User: What surface does this nanobody cover on its target, a DUF5017 domain-containing protein from Maribacter algarum?

Target sequence: MKTKIVRKIIQFSMLLVFVAFTQSCETEIPPEDPTPPKFSFQIHGDGFFHTFNQDTDFENIELRLKRGTTYNFTLAGSDDGGLERIQWIISNSSQIFIDVDITSPWTYTNTSTSSPTISWFGDSGNPLTGSVITGNFKTPPSTGFSNFQFNVADFGGEGRDPNYILKRLNIYTGSHQTRIINR

Starting nanobody: EVQLVESGGGLVEAGGSLRLSCVASGLDLRIYDMAWFRQVPGQEREFVSHIGSLFGSTYYADSVKGRFTISRDNAKNAMYLQMNELKPDDTAVYYCAAVFIALEPLTRPSDYDFWGQGTQVTVSS

The predicted pose of the binder on its target:
């Protein structure tokens, strides 16, 4: 059972207003610093195990996957202020096949006009601070480039814009052993 | 079936305002980026504004920046364009468009998979 204790406190622009107006200040409205959401994408297969997260240096790496290979994945997101979404989008590859038991509120979309996408959408009326899904994916027998894009966002708290993370992992599927290369 | 339906066009005097709406069916706008384009007969469709699915991030063509505001309402599965300080040069058919979530604002008509039928905006001098 998750317990949400975080009390969100509206930080007025009252610092600027206090200086501009008379000394009628509002006290005891401490700001709640919004923290960005976090995520992890764990992959296991072909003798390879790794966890990617929001701190991974995605711009300087490429994940090389072995063709015709099944991998286990675990995708998780968390945010103390409540999650709006967790998404994993596989772009530029019509042949990566995701095999996962989808249970609400998780969804899987794979249409002729979209990329394969696993999504979780939160409910602002009953926000949750974490969610996780586990499943498998299989690489095609062909070689090629693709991307794993991870989108995670919160609701932004009281009167604040959403915090978000958008990360893109470069993928190459080929005949080699699974590994990360530096660029 | 996917449908995008624009409304809110009309005739307005220069300096006036209009609000365009685009209502989607058959798409979940939480996973689609949306844009407005406009077209004058004999010309290619011109980018006006883009709004991202994930962040509500907005991007504008230079010619409309500061005068136009794009917004979306995911609960109504709708997108809007508030057009202020209209000029005769804003006269065109306005189209809404949709594409699956992208990392950056997409500004070319060829980037978009779904289109509305358009709504006429006419600005008299």
């Amino acid at each position: 059972m998750k317990t949400k204790i975080v009390r969100k406190i509206i930080q007025f622009s009252m610092l600027l207003v206090f200086v501009a107006f008379t000394q009628s200040c509002e006290t005891e409205i401490p700001p709640e610093d919004p923290t960005p959401p976090k995520f992890s994408f764990q992959i296991h297969g072909d003798g390879f195990f790794h966890t990617f997260n929001q701190d991974t240096d995605f711009e300087n790496i490429e994940l090389r996957l072995k063709r015709g290979t099944t991998y286990n994945f675990t995708l998780a997101g968390s945010d103390d202020g409540g999650l709006e979404r967790i998404q994993w989008i596989i772009s530029n590859s019509s042949q990566i096949f995701i095999d996962v038991d989808i249970t609400s509120p998780w969804t899987y979309t794979n249409t002729s006009t979209s990329s394969p996408t696993i999504s979780w959408f939160g409910d602002s009326g009953n926000p949750l601070t974490g969610s996780v899904i586990t499943g498998n994916f299989k690489t095609p027998p062909s070689t090629g480039f693709s991307n794993f894009q991870f989108n995670v966002a919160d609701f932004g708290g009281e009167g604040r814009d959403p915090n978000y993370i958008l990360k893109r992992l470069n993928i190459y599927t080929g005949s080699h052993q699974t590994r990360i290369i530096n660029r | 079936e996917v449908q995008l339906v624009e409304s809110g066009g009309g005739l307005v005097e220069a300096g006036g305002s209009l609000r365009l709406s685009c209502v989607a069916s058959g798409l979940d706008l939480r996973i689609y980026d949306m844009a407005w384009f406009r077209q004058v007969p004999g010309q290619e469709r011109e980018f006006v504004s883009h709004i991202g699915s994930l962040f509500g991030s907005t991007y504008y063509a230079d010619s409309v920046k500061g005068r136009f505001t794009i917004s979306r309402d995911n609960a109504k599965n709708a997108m809007y364009l508030q057009m202020n300080e209209l000029k005769p040069d804003d006269t065109a058919v306005y189209y809404c468009a949709a594409v699956f979530i992208a990392l950056e604002p997409l500004t070319r008509p060829s980037d978009y998979d779904f289109w509305g039928q358009g709504t006429q905006v006419t600005v008299s001098s």

Reply: It covers a face of strands and neighboring loops. The target's strands offer hydrophobic and aromatic side chains, including Ile89, Phe121, Tyr164 and Leu166, among polar ones such as Arg85 and Asn151. A loop adds Thr113, Ser114 and Ser115. Numbering runs sequentially along each chain rather than following an antibody scheme. All structures and binding changes here are computed by a model, not measured.

User: With the starting nanobody as the baseline, what do R30I, F100S and D113Q do together?

Reply: Predicted affinity falls sharply. In the baseline, the binder's Arg30 and Phe100 lie against the target's Phe121 and Ile89 respectively, while its Asp113 grazes the target's Thr113. The variant has no reliable pose. Losing two large contacting side chains is a plausible cause, but the substitutions can't be separated.

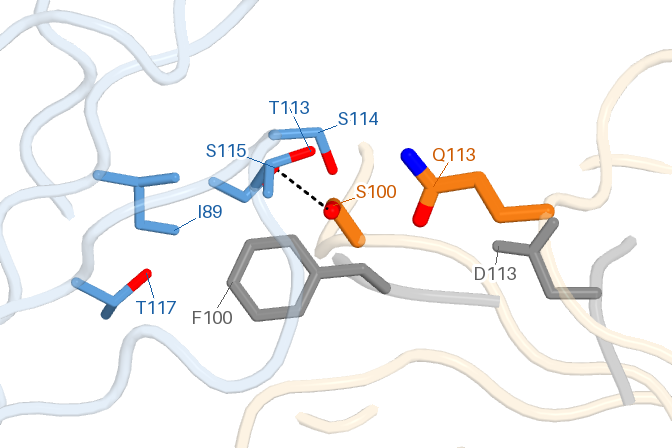
F100S and D113Q near the target's Ile89, Thr113 and Ser115, with old side chains gray, new ones orange and target residues blue. The close-ups each come from a single predicted structure, whose polar contacts are dashed; the text goes by what most predictions agree on, which may be fewer bonds.

User: What about L106G in CDR3?

Reply: The predicted effect is neutral, so the baseline stays. Neither leucine nor glycine here touches the target consistently, which probably explains the tolerance. The binder's Leu103 loses contact with the target's Gln149 at no evident cost.

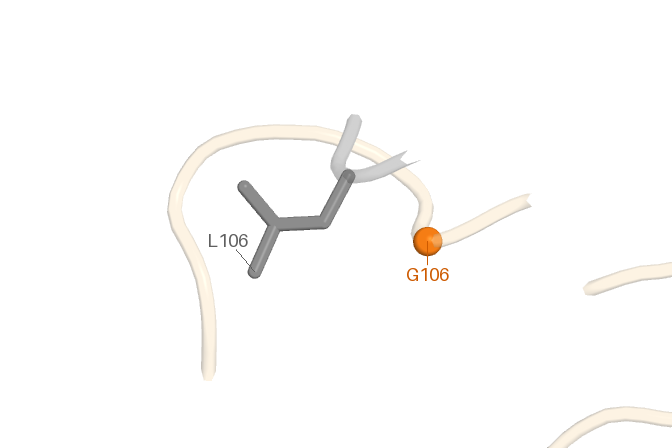
L106G, with no target residue close enough to be drawn.

User: And R30L alone, in CDR1?

Reply: It is far less likely to bind, by the model. Arg30 rests on the target's Phe121 and hydrogen-bonds through its backbone to the target's Arg85; with leucine, no dependable pose emerges. Leucine could in principle keep that backbone bond, so arginine's reach or charge probably matters, which also fits the isoleucine variant.

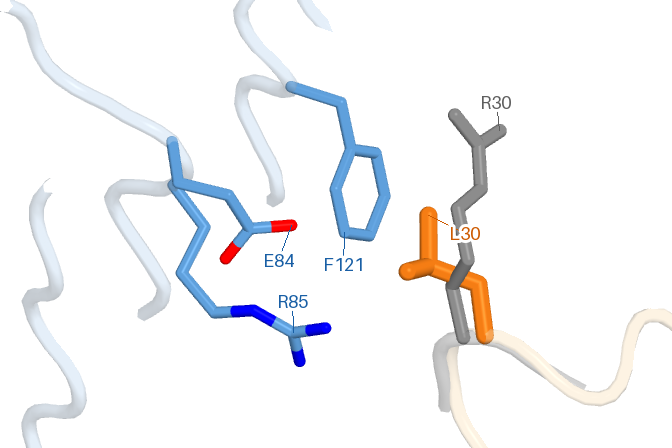
R30L laid onto the baseline pose, near the target's Glu84, Arg85 and Phe121.

User: How do S53F, F55Y and F114L fare?

Reply: They score far below the baseline. Beforehand, the binder's Ser53 brushes the target's Arg85, Phe55 meets the target's Tyr164, and Phe114 sits against the target's Thr113. The model can't place the variant with confidence. Extra bulk in CDR2 may crowd the strands, though the smaller side chain at 114 could also contribute.

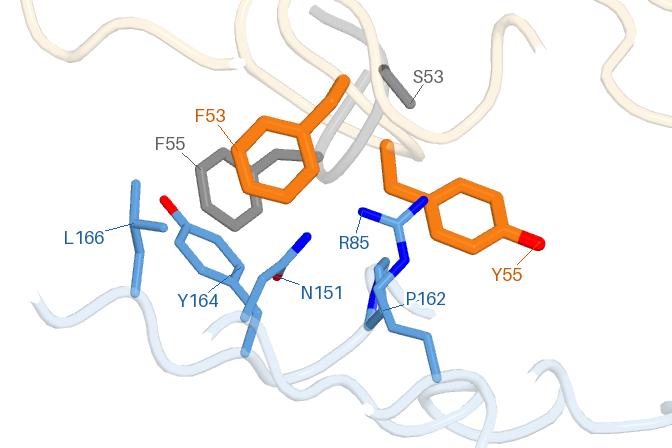
F55Y and S53F beside the target's Arg85, Pro162 and Tyr164.

User: What happens with F55G?

Reply: The modelled interaction gets stronger, and this becomes the baseline. Phenylalanine leans on the target's Tyr164, whereas glycine only skims it and Pro162. The binder's neighboring Leu54 now settles against Tyr164, while its Leu103 loses the target's Gln149. Removing the ring may give CDR2 the room or flexibility to seat Leu54 better.

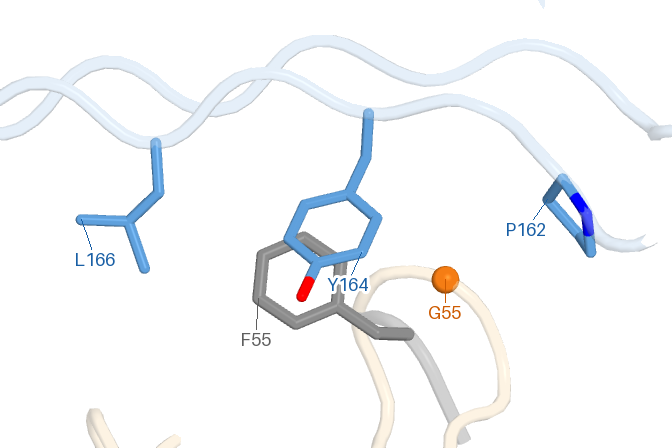
F55G near the target's Pro162, Tyr164 and Leu166.

User: On that baseline, what about Y32H, G55R and I101K?

Reply: The predicted effect is strongly negative. The binder's Tyr32 starts out hydrogen-bonded to the target's Thr113, Gly55 lies near the target's Tyr164, and Ile101 lightly touches the target's Arg85, Gln87, Ile89 and Asn151. No convincing pose remains. Two new positive charges may suit a face bearing arginines poorly, but no single substitution can be blamed.

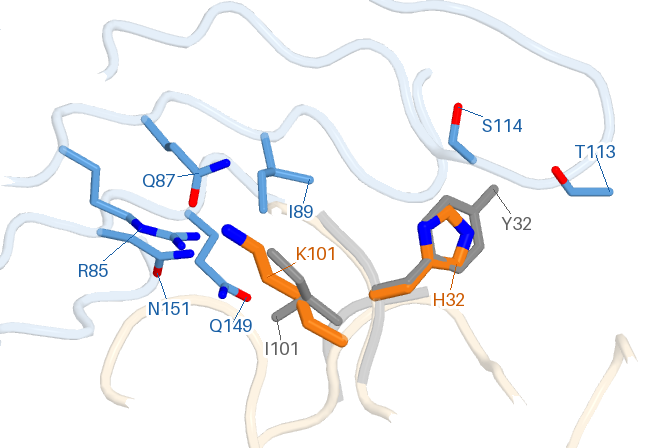
I101K and Y32H laid onto the baseline pose, near the target's Arg85, Ile89 and Thr113.

User: And I101K by itself?

Reply: Predicted affinity falls. The nanobody adopts a different pose, with lysine leaving isoleucine's patch to graze the target's Tyr164, Leu166 and Arg168. A positive charge is probably unwelcome between the target's Arg85 and hydrophobic Ile89. The drop is smaller than for the preceding trio, suggesting that the other substitutions there add a cost.

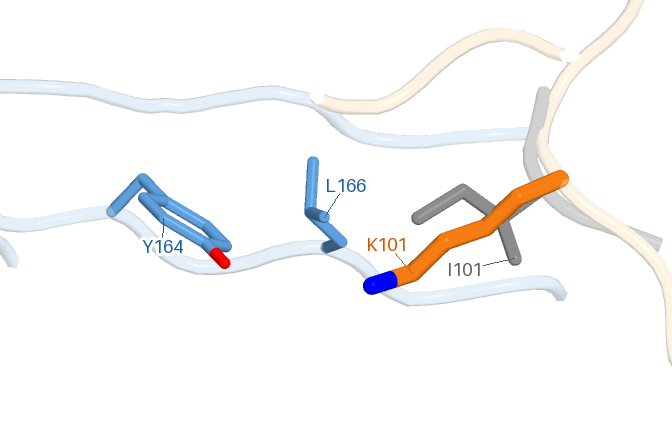
I101K by the target's Tyr164 and Leu166, with the baseline binder laid onto the new pose.

User: What does G55S do?

Reply: It scores below the baseline. Serine makes closer contact with the target's Tyr164 than glycine does, so the contact alone doesn't explain the drop. Since glycine also outscores phenylalanine, the loop may prefer a backbone shape that is easiest without a side chain.

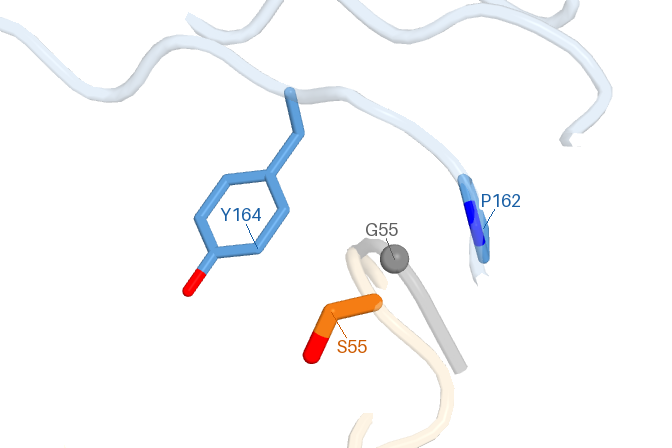
G55S beside the target's Pro162 and Tyr164.

User: How about L29F, G52R and R108D?

Reply: This variant is more likely to bind, by the model, and takes over as the baseline. Binder positions 29 and 108 have no lasting target contact before or after. Arg52 just reaches the target's Tyr164 and Leu166, which glycine does not. That may help, but so might altered loop support or charge, and none of the three is tested alone.

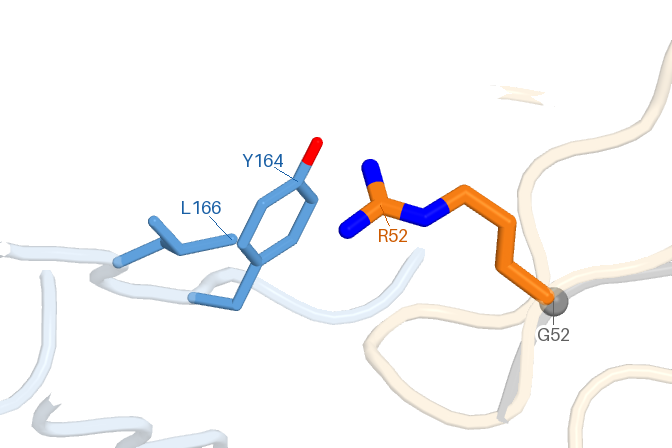
G52R near the target's Tyr164 and Leu166.

User: What is the effect of I31G, Y32N and F100G?

Reply: The modelled interaction gets weaker. Ile31 covers the target's Thr109 and Phe121, but glycine only brushes Phe121. Asn32 lacks tyrosine's hydrogen bond to the target's Thr113. Phe100 spans the target's Ile89, Ser114 and Ser115, while glycine hardly reaches Ser114.

The pose shifts, costing the binder its Ser53 backbone bond and Phe114 contact. Its Arg30 gains a salt bridge to the target's Glu84 and hydrogen bonds to the target's backbone, apparently too little to compensate.

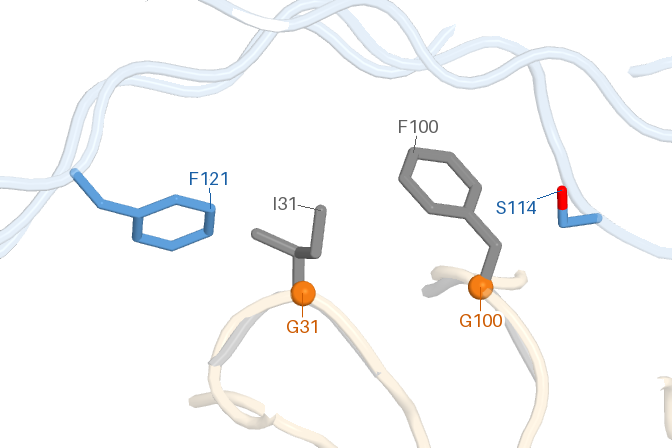
F100G and I31G near the target's Ser114 and Phe121, with the baseline binder laid onto the new pose.

User: And Y32Q, R52L and L54G?

Reply: Predicted affinity falls steeply. In the baseline, Leu54 nestles among the target's Arg85, Asn151, Tyr164 and Leu166, with the binder's Arg52 alongside and its Tyr32 bonded to the target's Thr113. The variant's pose is too uncertain to read. Glycine can't fill leucine's space, a likely contributor, although the other substitutions may matter too.

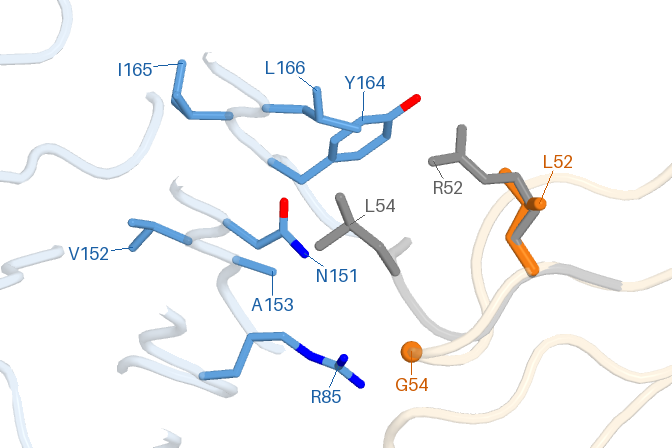
L54G and R52L laid onto the baseline pose, near the target's Arg85, Asn151, Tyr164 and Leu166.

User: Where do G55F, F100N and D113Q land?

Reply: Far below the baseline in score. The restored Phe55 presses on the target's Glu84, Ala153 and Pro162. Asn100 keeps the target's Ile89 and hydrogen-bonds to Ser115, but loses Ser114. Gln113 gives up aspartate's contact with the target's Thr113 and merely grazes Ser115.

Elsewhere, the binder's Ile31 and Leu103 gain contacts, but its Tyr32 and Ser53 each lose a hydrogen bond, and Leu54 leaves the target's Asn151. The new contacts seem to come at the expense of a better overall fit.

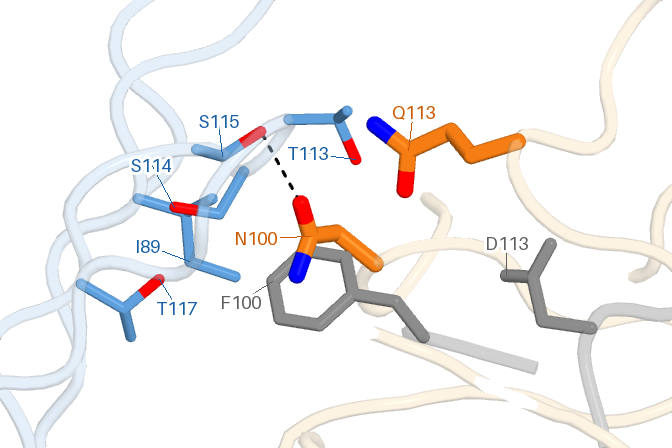
F100N and D113Q near the target's Ile89, Thr113, Ser114 and Ser115.

User: What about I31T, Y32N and I101T?

Reply: The predicted effect is negative, and large. Thr31 keeps the target's Phe121 but loses Thr109, and Asn32 again misses the target's Thr113. Position 101 stays in light contact, moving from the target's Arg85, Gln87 and Asn151 to Ile89 and Asn151. Smaller, more polar side chains probably cover this face less well, though these modest contact changes don't fully explain so large a drop.

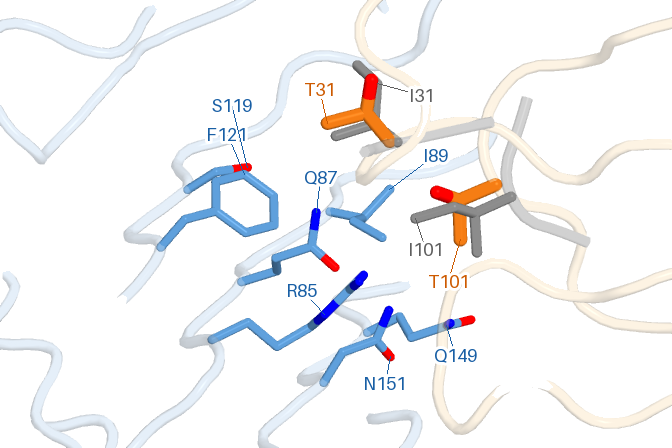
I31T and I101T near the target's Arg85, Ile89, Phe121 and Asn151.

User: What does S53T change?

Reply: Predicted affinity holds about level, and the baseline keeps serine. Both residues hydrogen-bond to the target's Arg85 through backbone and side chain. Threonine also rests against that arginine, with no clear benefit. The shared hydroxyl seems to matter more than the added methyl.

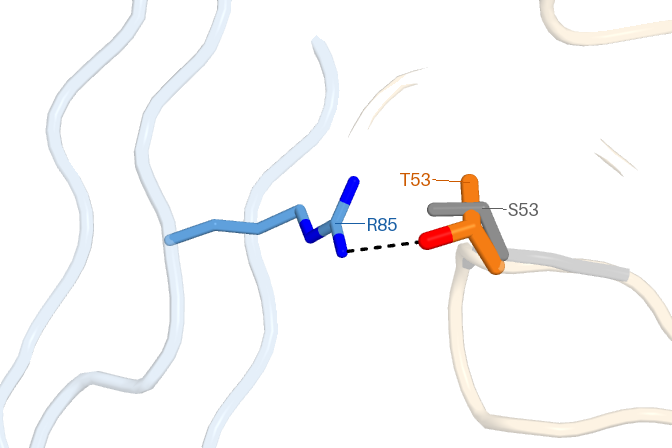
S53T beside the target's Arg85.

User: And S53Q, F100L and I101L?

Reply: The modelled interaction gets much weaker, with no trustworthy pose. Glutamine may be too long to reproduce Ser53's bonds to the target's Arg85. Leucine lacks the flat ring that Phe100 lays across the target's Ile89 and loop serines, and it branches differently from Ile101. Shape may matter even among hydrophobic residues, though these effects can't be told apart.

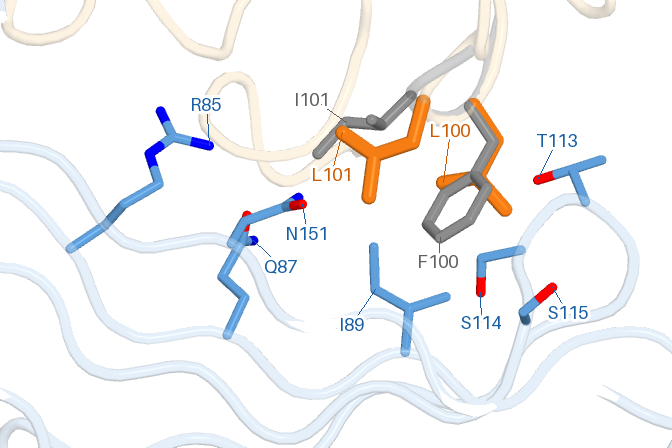
F100L and I101L laid onto the baseline pose, near the target's Arg85, Ile89, Ser114 and Ser115.

User: Which design is best overall?

Reply: The one carrying F55G together with L29F, G52R and R108D. It scores far above the starting nanobody, although its predicted interface is only moderately confident.

Final nanobody: EVQLVESGGGLVEAGGSLRLSCVASGLDFRIYDMAWFRQVPGQEREFVSHIRSLGGSTYYADSVKGRFTISRDNAKNAMYLQMNELKPDDTAVYYCAAVFIALEPLTDPSDYDFWGQGTQVTVSS

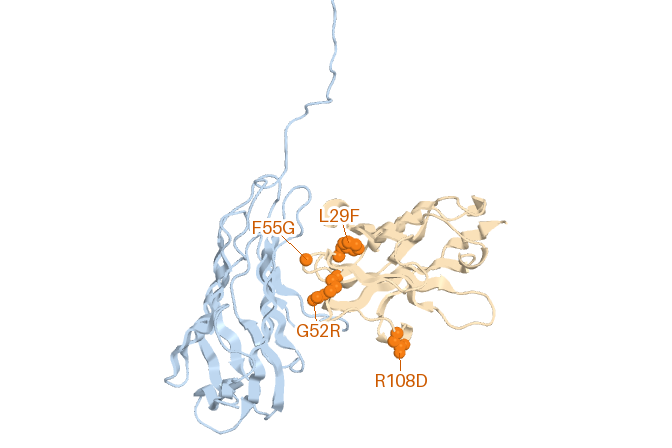
The final complex, with the target pale blue, the binder pale orange and side chains that differ from the start as orange spheres.

User: So what does this target want from a binder?

Reply: In CDR2, the predictions favor leucine at 54 against the target's Tyr164 and Leu166, glycine at 55, and serine or threonine at 53 bonding to the target's Arg85. Arg52 is favored only as part of a trio, with Phe29 and Asp108.

In CDR1, they favor Arg30 and Ile31 on the target's Phe121, with Tyr32 reaching the target's Thr113. In CDR3, they favor aromatic Phe100 over the target's Ile89 and loop serines, with isoleucine at 101. The binder's Leu103 meets the target's Leu166 and Arg168, though it is never varied, and its Asp113 and Phe114 meet the target's Thr113.

Single substitutions argue against leucine at 30, lysine at 101, and serine or phenylalanine at 55. Combined variants suggest, less firmly, avoiding bulk at 53 and smaller side chains at 31, 32, 54 and 100.